# A nanobody against a bacterial ferritin-like domain

The target is a bacterial protein containing a ferritin-like domain. Its site is largely helical, with small and hydrophobic residues lying between a basic patch and an acidic one. The binder is a nanobody, numbered sequentially along its chain rather than by an antibody scheme. All structures and outcomes here are model predictions, untested by experiment.

Target sequence: MNNSSLSLQDLFLDGLADIYYAENQLVRALPKMAKAANNEDLKKGFQSHLKETEGHVKKVEKIFGIFGEKAKAKKCHAIVGLLAEADEMASENKGETTLDAALIAAAQKVEHYEIGTYGTLHEWAILLENESAADLLQTILDEERAANDALTDLAKSGCNAAATEWAEDDHSDRLRSNKSNRGRCVRMST

Starting nanobody: QVQLVESGGGLVQSGDSLRLSCTASGRILIYLSVGWYRQAPGKRRELVADISISDSAKYADSVKGRFTISRDNTKDTVYLQMNSLKPEDTAVYYCNARMPILDDNYWGKGTQVTVSS

Predicted starting complex, target first:
Amino acid sequence: MNNSSLSLQDLFLDGLADIYYAENQLVRALPKMAKAANNEDLKKGFQSHLKETEGHVKKVEKIFGIFGEKAKAKKCHAIVGLLAEADEMASENKGETTLDAALIAAAQKVEHYEIGTYGTLHEWAILLENESAADLLQTILDEERAANDALTDLAKSGCNAAATEWAEDDHSDRLRSNKSNRGRCVRMST
Amino acid sequence: QVQLVESGGGLVQSGDSLRLSCTASGRILIYLSVGWYRQAPGKRRELVADISISDSAKYADSVKGRFTISRDNTKDTVYLQMNSLKPEDTAVYYCNARMPILDDNYWGKGTQVTVSS
């Protein structure tokens, strides 16, 4: 029959097992990241993304079912390394004005890993002519892109600037002069 | 399941050296902070040394300059080199590995170190 030792479907299912592991690790990590964050909008972002990530676990399980397979996890060394770095950054910045900036940086590394992975799986599902799997993967990919965009917005709206520890301009309320509905990270005094 | 196995304990004389090993199954210690703890009879368990995933080491005051913690990720092993041992170092030594962001926390069963005067 097919004398290839690996098919595109084998590669797809292997990648699906890898990201399945990764999503399950993120379900465990996101509550801790939310608890650690100081900025309220960042906390809410992590809490909202936890719900999305729980949905991703279910969608990945459904994709396995579409291919007639039991869902299985394959240890994802990439996510474990990214989360180990996130854990170290959070620990080192605990109690510092830099904490939220560090959490955003760690979270965006994770989001870019997921965007790359789901983008690849989506293209392979299209090549495998599986529209049901491709539609589920597109939904997940869109959610990961939106989560990353929200993190960029939080960083630019002031979470990174708060890490600079400028103390002396206390009569100018920059937060009030910005009328956007987006919350701002507040600069911390020394 | 992560299993930690300590080894290298034993009976030695005051002034001697020992090297303890903590080995994990599954190539996991590269991602974990690892600490050595000890418990003497009738005392609370106390931290002796800790090594981060980035190899930053911390030591209890009582062992600074005598003990060195190190990591060999190719063997999935963390070492405690114990030099200039004293009778006060007599204890069961435990390995602890953890990643708090995932609620991972693992303990070994311990290895006995006995230092006679």

In the starting complex, CDR1 places Tyr31 against the target's His77, Val80 and Gly81. From CDR2, Ser52 and Ser54 hydrogen-bond to the target's Glu88. CDR3 lays Met99, Ile101 and Leu102 across the helices, while its Asp103 and Asp104 form salt bridges with the target's Lys32 and Arg28, respectively. Every substitution is in the nanobody, and each step is made on the running best.

## CDR2 and the acidic patch

Step 1 is Ile53→Gln/Ser56→Lys, and computed scoring places it above the starting design. Ile53 rests against the target's Ala84 and Glu88, whereas Gln53 keeps the Glu88 contact and hydrogen-bonds to Asp87. Ser56 has no stable partner, but Lys56 reaches the target's Glu92 in a salt bridge. An amide and a positive charge both plausibly suit this acidic surface, though their contributions cannot be separated. The pair is carried forward.

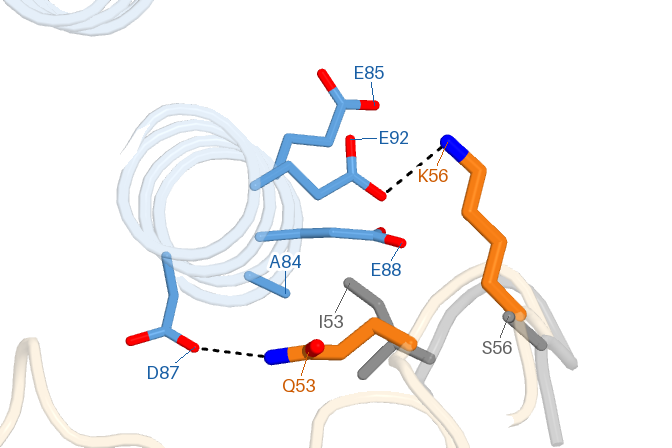
Ile53→Gln/Ser56→Lys near the target's Asp87, Glu88 and Glu92, with old side chains in gray, new ones in orange and target residues in blue. In every panel, a dashed line is a polar contact in that particular model; the description keeps to bonds found in a majority of the models.

In step 2, Ser54→Ile/Asp104→Glu likely loses to the running best on predicted binding. Glu104 preserves the salt bridge to the target's Arg28. Ile54, however, only leans on the target's Glu88 where serine bonds through both hydroxyl and backbone, and the binder's Ser52 lets go of Glu88 too. Disruption of this polar network is the likelier cause, and the pair is dropped.

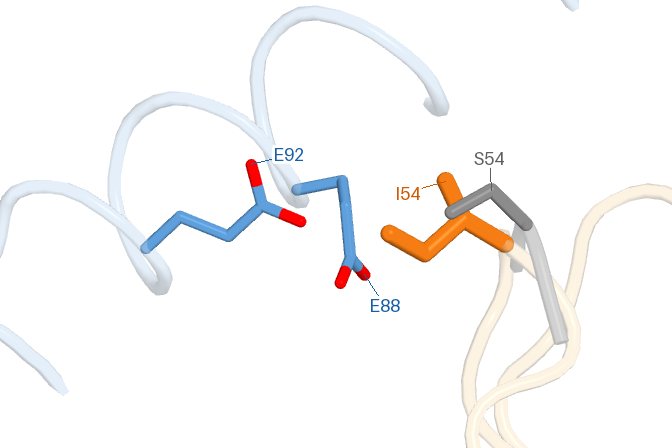
Ser54→Ile beside the target's Glu88 and Glu92.

## CDR1, CDR3 and the helical face

Step 3, Tyr31→Phe/Leu102→Phe, may render the binder far less potent at binding, according to the model, and is rejected. No reliable complex is predicted. Phe31 lacks the hydroxyl that can bond to the target's His77, and a rigid ring at 102 may fit poorly where leucine sits among the target's Arg28, Ala29 and Leu83.

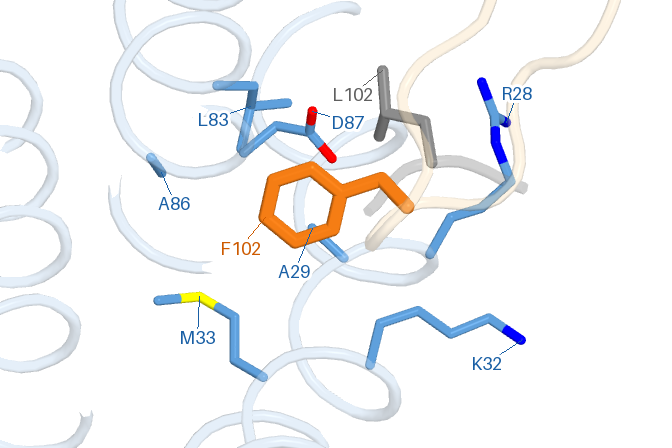
Leu102→Phe near the target's Arg28, Ala29 and Leu83.

Met99→Glu/Ile101→Arg, in step 4, makes predicted binding far weaker and is discarded. The model finds no dependable placement for it. In the running best, Met99 lies on the target's Ala84 and Asp87, and Ile101 on Met33, Ala86 and Asp87. Burying charges there is probably costly, and Glu99 could also repel Asp87.

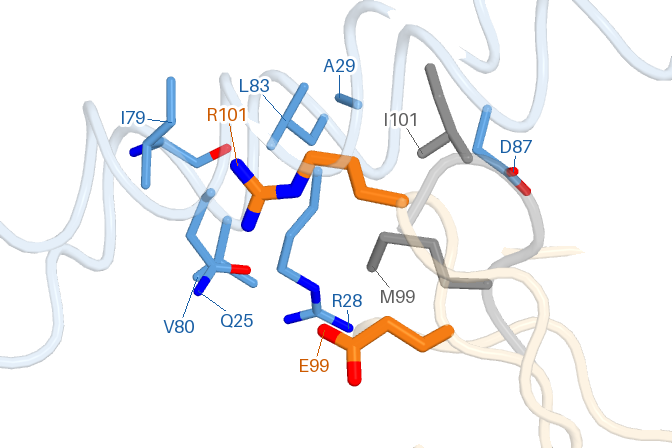
Met99→Glu/Ile101→Arg laid onto the earlier design's pose, near the target's Val80, Leu83 and Asp87.

Step 5 combines Ser52→Asn/Gln53→Ile/Lys56→Ser/Pro100→Gly, and the model scores it far below the running best, which stands. Its binding mode is uncertain. The variant undoes step 1, but the starting design engages the site with Ile53 and Ser56, so other factors are probably involved. Asn52 may upset the bonding to the target's Glu88, or Gly100 may loosen CDR3.

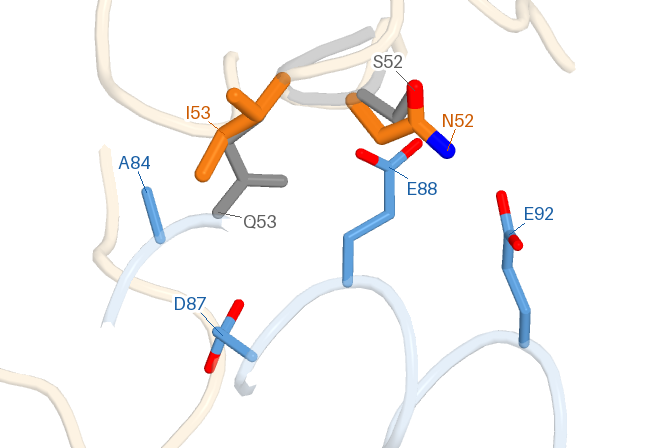
Ser52→Asn/Gln53→Ile laid onto the earlier design's pose, beside the target's Asp87 and Glu88.

Against the running best, step 6's Gly26→Glu/Leu102→Met likely wins on modelled binding. Position 26 makes no lasting contact before or after. Met102 keeps leucine's backbone bond to the target's Arg28 and its packing against Arg28, Ala29 and Leu83, and also touches Gln25. A flexible hydrophobic chain may settle well here, although an indirect effect of Glu26 is possible. Both are kept.

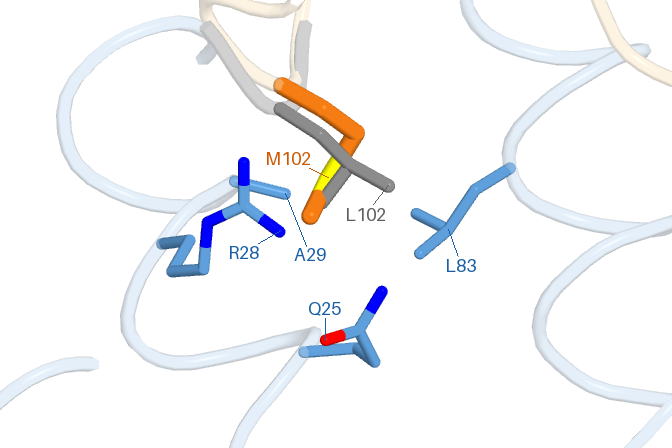
Leu102→Met among the target's Gln25, Arg28, Ala29 and Leu83.

Step 7, Tyr31→Trp/Ser52→Arg/Ile101→Asp/Asp104→Glu, is predicted to leave the binder far less potent and is set aside. No credible complex emerges, so any explanation is tentative. Trp31 and Arg52 add bulk where smaller residues bond to the target's His77 and Glu88, and Asp101 replaces hydrophobic packing with a negative charge beside its Asp87.

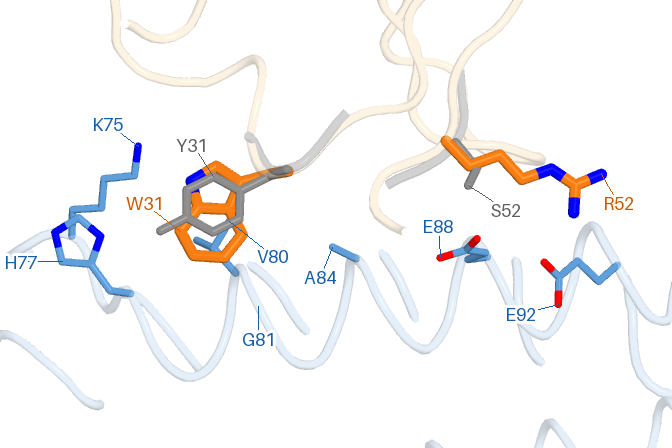
Tyr31→Trp/Ser52→Arg laid onto the earlier design's pose, near the target's His77, Val80 and Glu88.

In step 8, Tyr31→Leu/Ser52→Lys/Lys56→Leu/Ile101→Leu makes computed binding far weaker and is also dropped. The model cannot position it with confidence. Leucines at 31 and 56 cannot reproduce the hydrogen bond to the target's His77 or the salt bridge to Glu92. Lys52 complements Glu88 in charge but may be too long for the serine's place.

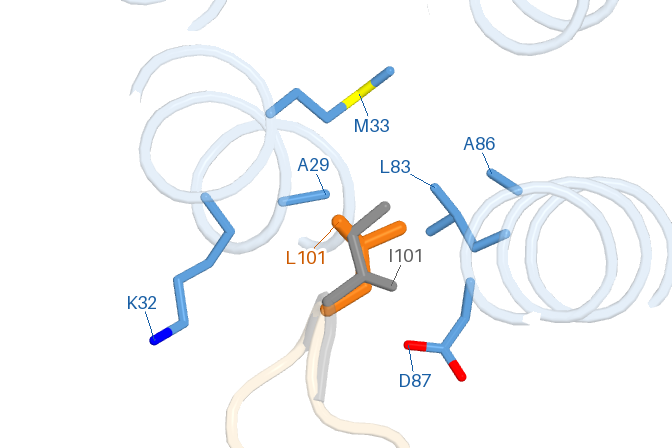
Ile101→Leu near the target's Met33, Ala86 and Asp87.

## The loops around Asp87 and Arg28

Step 9 is Pro100→Lys alone, which the model ranks above the running best. Proline only grazes the target's Lys32 and Asp87, whereas Lys100 forms a backbone hydrogen bond to Asp87. Proline has no backbone NH to donate, which probably explains part of the gain. The positive charge may also suit the nearby acids, despite its closeness to the target's Lys94. Lys100 is carried forward.

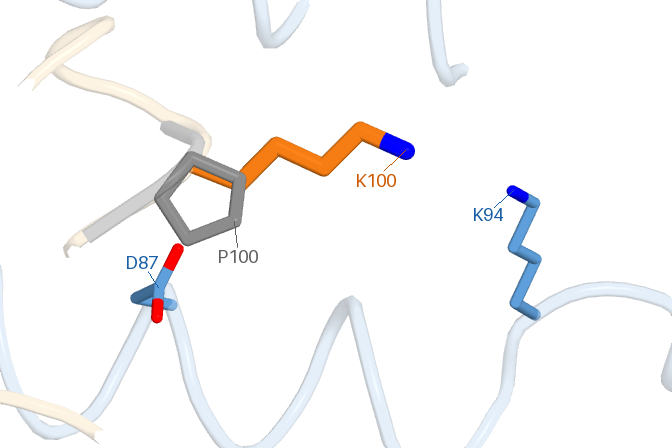
Pro100→Lys with the target's Asp87 and Lys94.

In step 10, Asp55→Gly/Arg98→Thr/Met102→Ile/Asp104→Leu likely beats the running best on predicted binding. Position 55 stays clear of the target, and 98 still only brushes its Asp87. Ile102 holds the target's Arg28 and Ala29 but gives up Gln25 and Leu83, and Leu104 forfeits the salt bridge to Arg28. Elsewhere, Ile101 exchanges the target's Leu83 for Met33, and Lys100 no longer crowds its Lys94. These contacts do not clearly explain the gain, and all four substitutions are kept as a group.

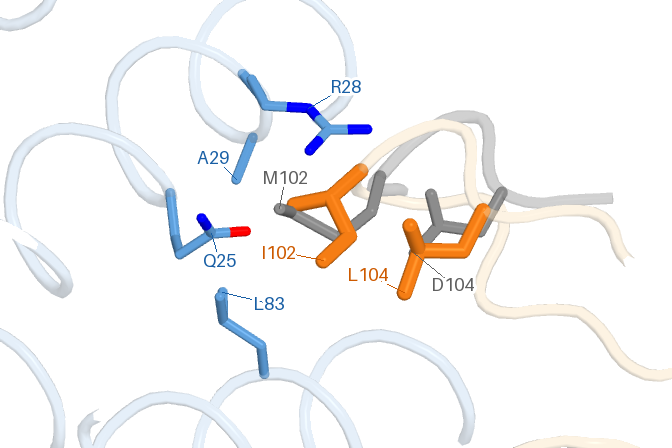
Met102→Ile/Asp104→Leu near the target's Gln25, Arg28, Ala29 and Leu83.

Step 11, Lys100→Gln/Leu104→Tyr, may render the binder far less potent in the model and is rejected. Gln100 retains the backbone bond to the target's Asp87, and Tyr104 bonds to its Gln25 where leucine only skims Arg28. The contacts leave the loss unexplained, though removing a positive charge near the acidic patch may contribute.

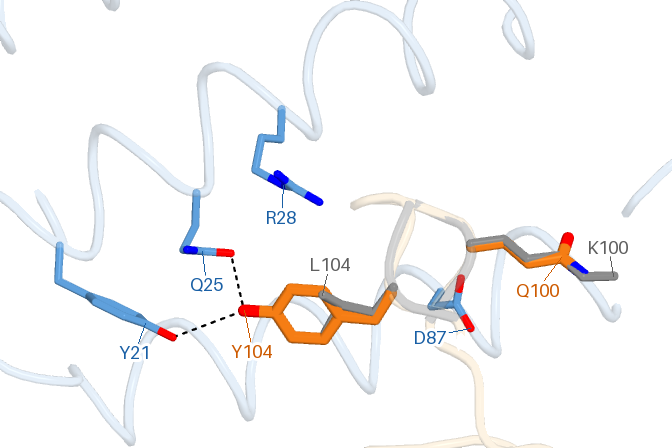
Lys100→Gln/Leu104→Tyr with the target's Gln25, Arg28 and Asp87.

Gln53→Thr/Lys100→Glu, in step 12, makes predicted binding far weaker, so the running best stands. The shorter Thr53 bonds to the target's Glu88 instead of Asp87, and the binder's Ser52 loses its packing against Glu88. Glu100 keeps the backbone bond but brings a negative charge near Asp87. Together with step 11, this suggests that the backbone bond is not all that matters at 100.

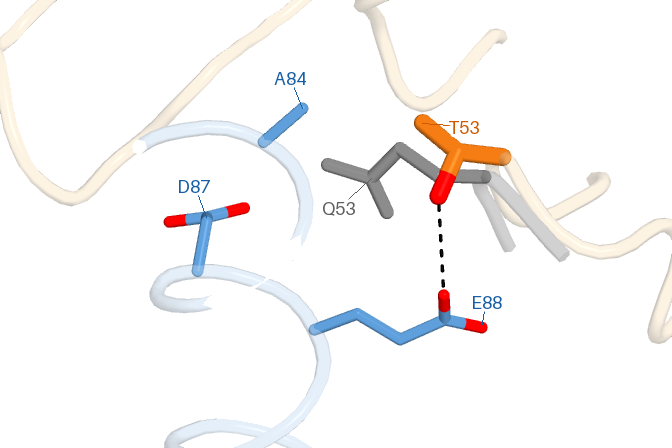
Gln53→Thr beside the target's Ala84, Asp87 and Glu88.

Step 13 is Ile102→Gly/Asp103→His, and computed scoring puts it far below the running best. Gly102 loses isoleucine's packing against the target's Arg28 and Ala29, along with the backbone bond. His103 bonds to Arg28 and rests on Lys32, but the aspartate's salt bridge to Lys32 is gone. The new contacts apparently do not make up for these losses, and neither substitution is kept.

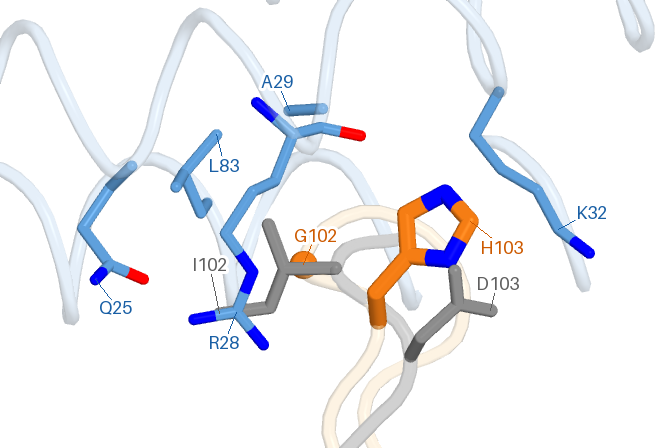
Ile102→Gly/Asp103→His near the target's Arg28, Ala29 and Lys32.

## Side chains along the helices

Against the running best, step 14's Tyr31→Phe/Ile101→Phe likely loses on modelled binding and is dropped. Phe31 still covers the target's Val80, Gly81 and Ala84 but cannot bond to His77. Phe101 extends isoleucine's contacts to the target's Lys32 and Ala90, while the binder's Ile102 shifts from Ala29 to Gln25. The missing hydroxyl or the extra bulk could be responsible. Since Phe31 allows a defined complex here, Phe102 becomes the stronger suspect in step 3.

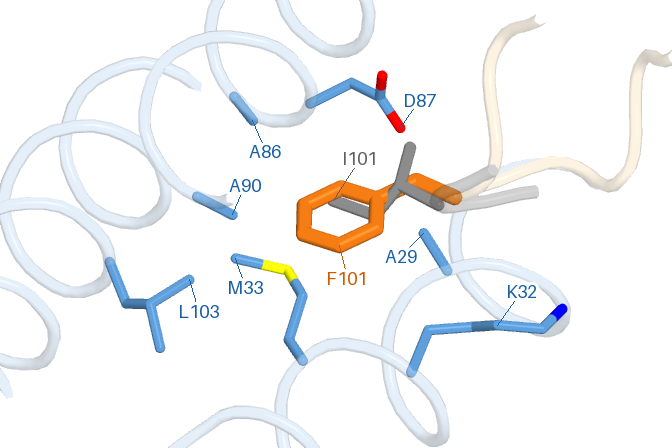
Ile101→Phe among the target's Lys32, Met33, Ala86, Asp87 and Ala90.

Step 15, Ile101→Leu/Ile102→Arg, is expected to make the binder less potent and is not retained. Leu101 loses touch with the target's Met33. Arg102 bonds to the target's Tyr21 and Gln25 and lies on Leu83, but abandons the packing against Arg28 and Ala29. The binder's Lys56 also loses its salt bridge to Glu92, so the cost may be spread across the interface.

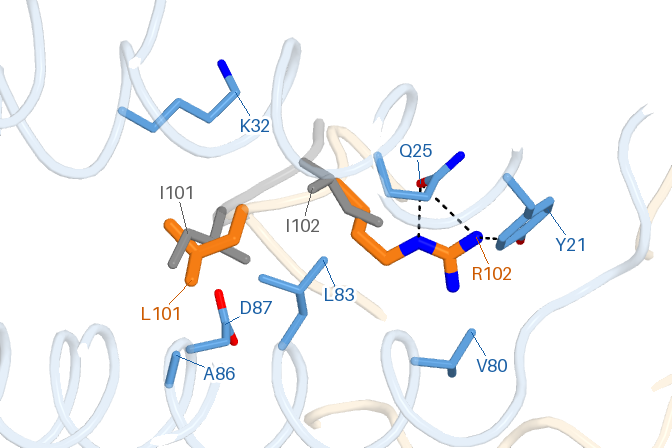
Ile101→Leu/Ile102→Arg near the target's Tyr21, Gln25, Leu83 and Asp87.

In step 16, Tyr31→Leu/Thr98→Asp makes computed binding weaker and is discarded. Leu31 keeps the target's Val80 and Ala84 but loses Gly81 and the His77 bond. Asp98 sets a negative charge beside the target's Asp87, which threonine merely brushes. Either change could account for the decline.

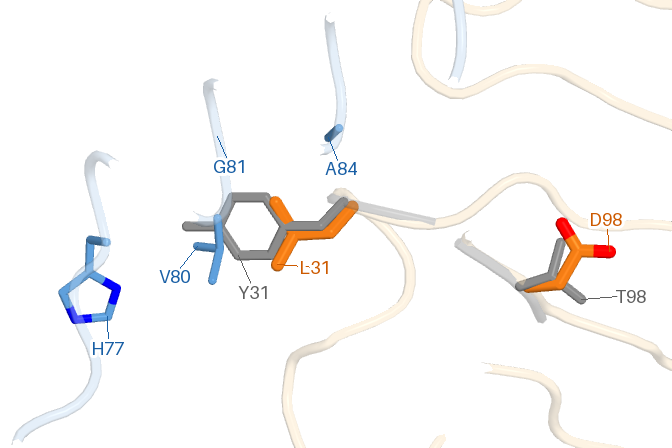
Tyr31→Leu/Thr98→Asp, with the target's His77, Val80, Gly81 and Ala84.

Step 17 is Lys100→Arg, which the model scores about level with the running best. Arginine preserves both the backbone bond to the target's Asp87 and the positive charge, suggesting that either basic residue serves. Lys100 stays.

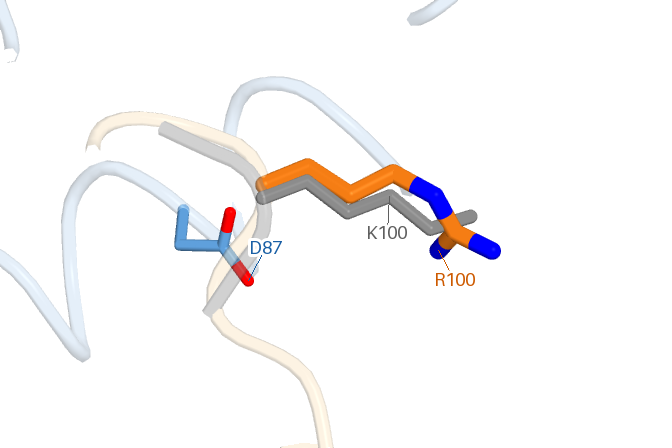
Lys100→Arg beside the target's Asp87.

In step 18, Ile101→Thr/Ile102→Leu likely loses to the running best on predicted binding. Thr101 gains a hydrogen bond to the backbone of the target's Leu83 but no longer reaches Met33. Leu102 lies against Gln25 and Leu83, without isoleucine's packing on Arg28 and Ala29 or its backbone bond. This shifted fit may outweigh the new bond, and the pair is dropped.

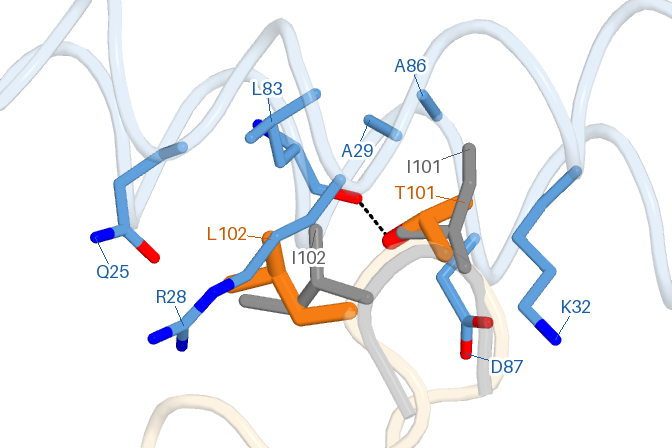
Ile101→Thr/Ile102→Leu among the target's Gln25, Arg28, Ala29, Leu83 and Asp87.

## The whole interface

The overall best is the design from step 10, which is predicted to bind far better than the start and has a confidently modelled interface. It carries Gly26→Glu/Ile53→Gln/Asp55→Gly/Ser56→Lys/Arg98→Thr/Pro100→Lys/Leu102→Ile/Asp104→Leu.

Final nanobody: QVQLVESGGGLVQSGDSLRLSCTASERILIYLSVGWYRQAPGKRRELVADISQSGKAKYADSVKGRFTISRDNTKDTVYLQMNSLKPEDTAVYYCNATMKIIDLNYWGKGTQVTVSS

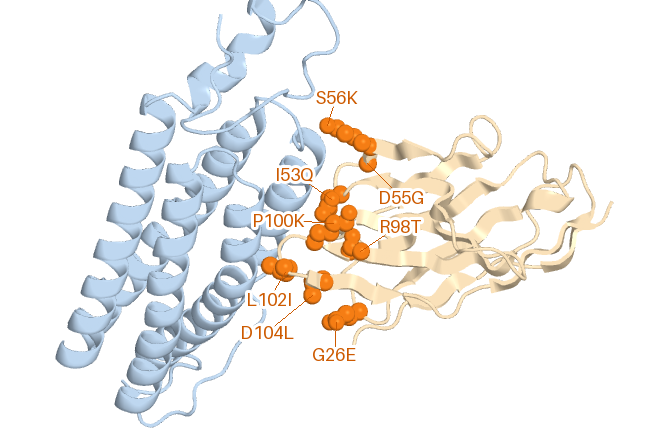
The final complex, with the target in pale blue, the binder in pale orange and side chains that differ from the start as orange spheres.

At the acidic patch, the predictions favor hydrogen-bond donors and positive charge. Small serines at binder positions 52 and 54 engage the target's Glu88, Gln53 reaches its Asp87, and Lys56 pairs with its Glu92. At binder position 100, lysine or arginine is preferred, with a backbone free to bond to Asp87.

Along the helices, the predictions favor the binder's Tyr31, whose ring covers the target's Val80, Gly81 and Ala84 while it bonds to His77. They also favor medium-sized aliphatic side chains in CDR3: Met99 on the target's Leu83 and Ala84, Ile101 on Met33 and Ala86, and Ile102 on Arg28 and Ala29. At the basic patch, the binder's Asp103 keeps its salt bridge to Lys32, whereas the one from position 104 appears dispensable.

The models disfavor acidic residues near the target's Asp87, larger side chains at binder positions 52 and 54, replacement of Tyr31, and charged, aromatic or very small residues at 101 and 102. Most of these preferences are inferred from combined substitutions, so they are less certain than the comparisons isolated at position 100.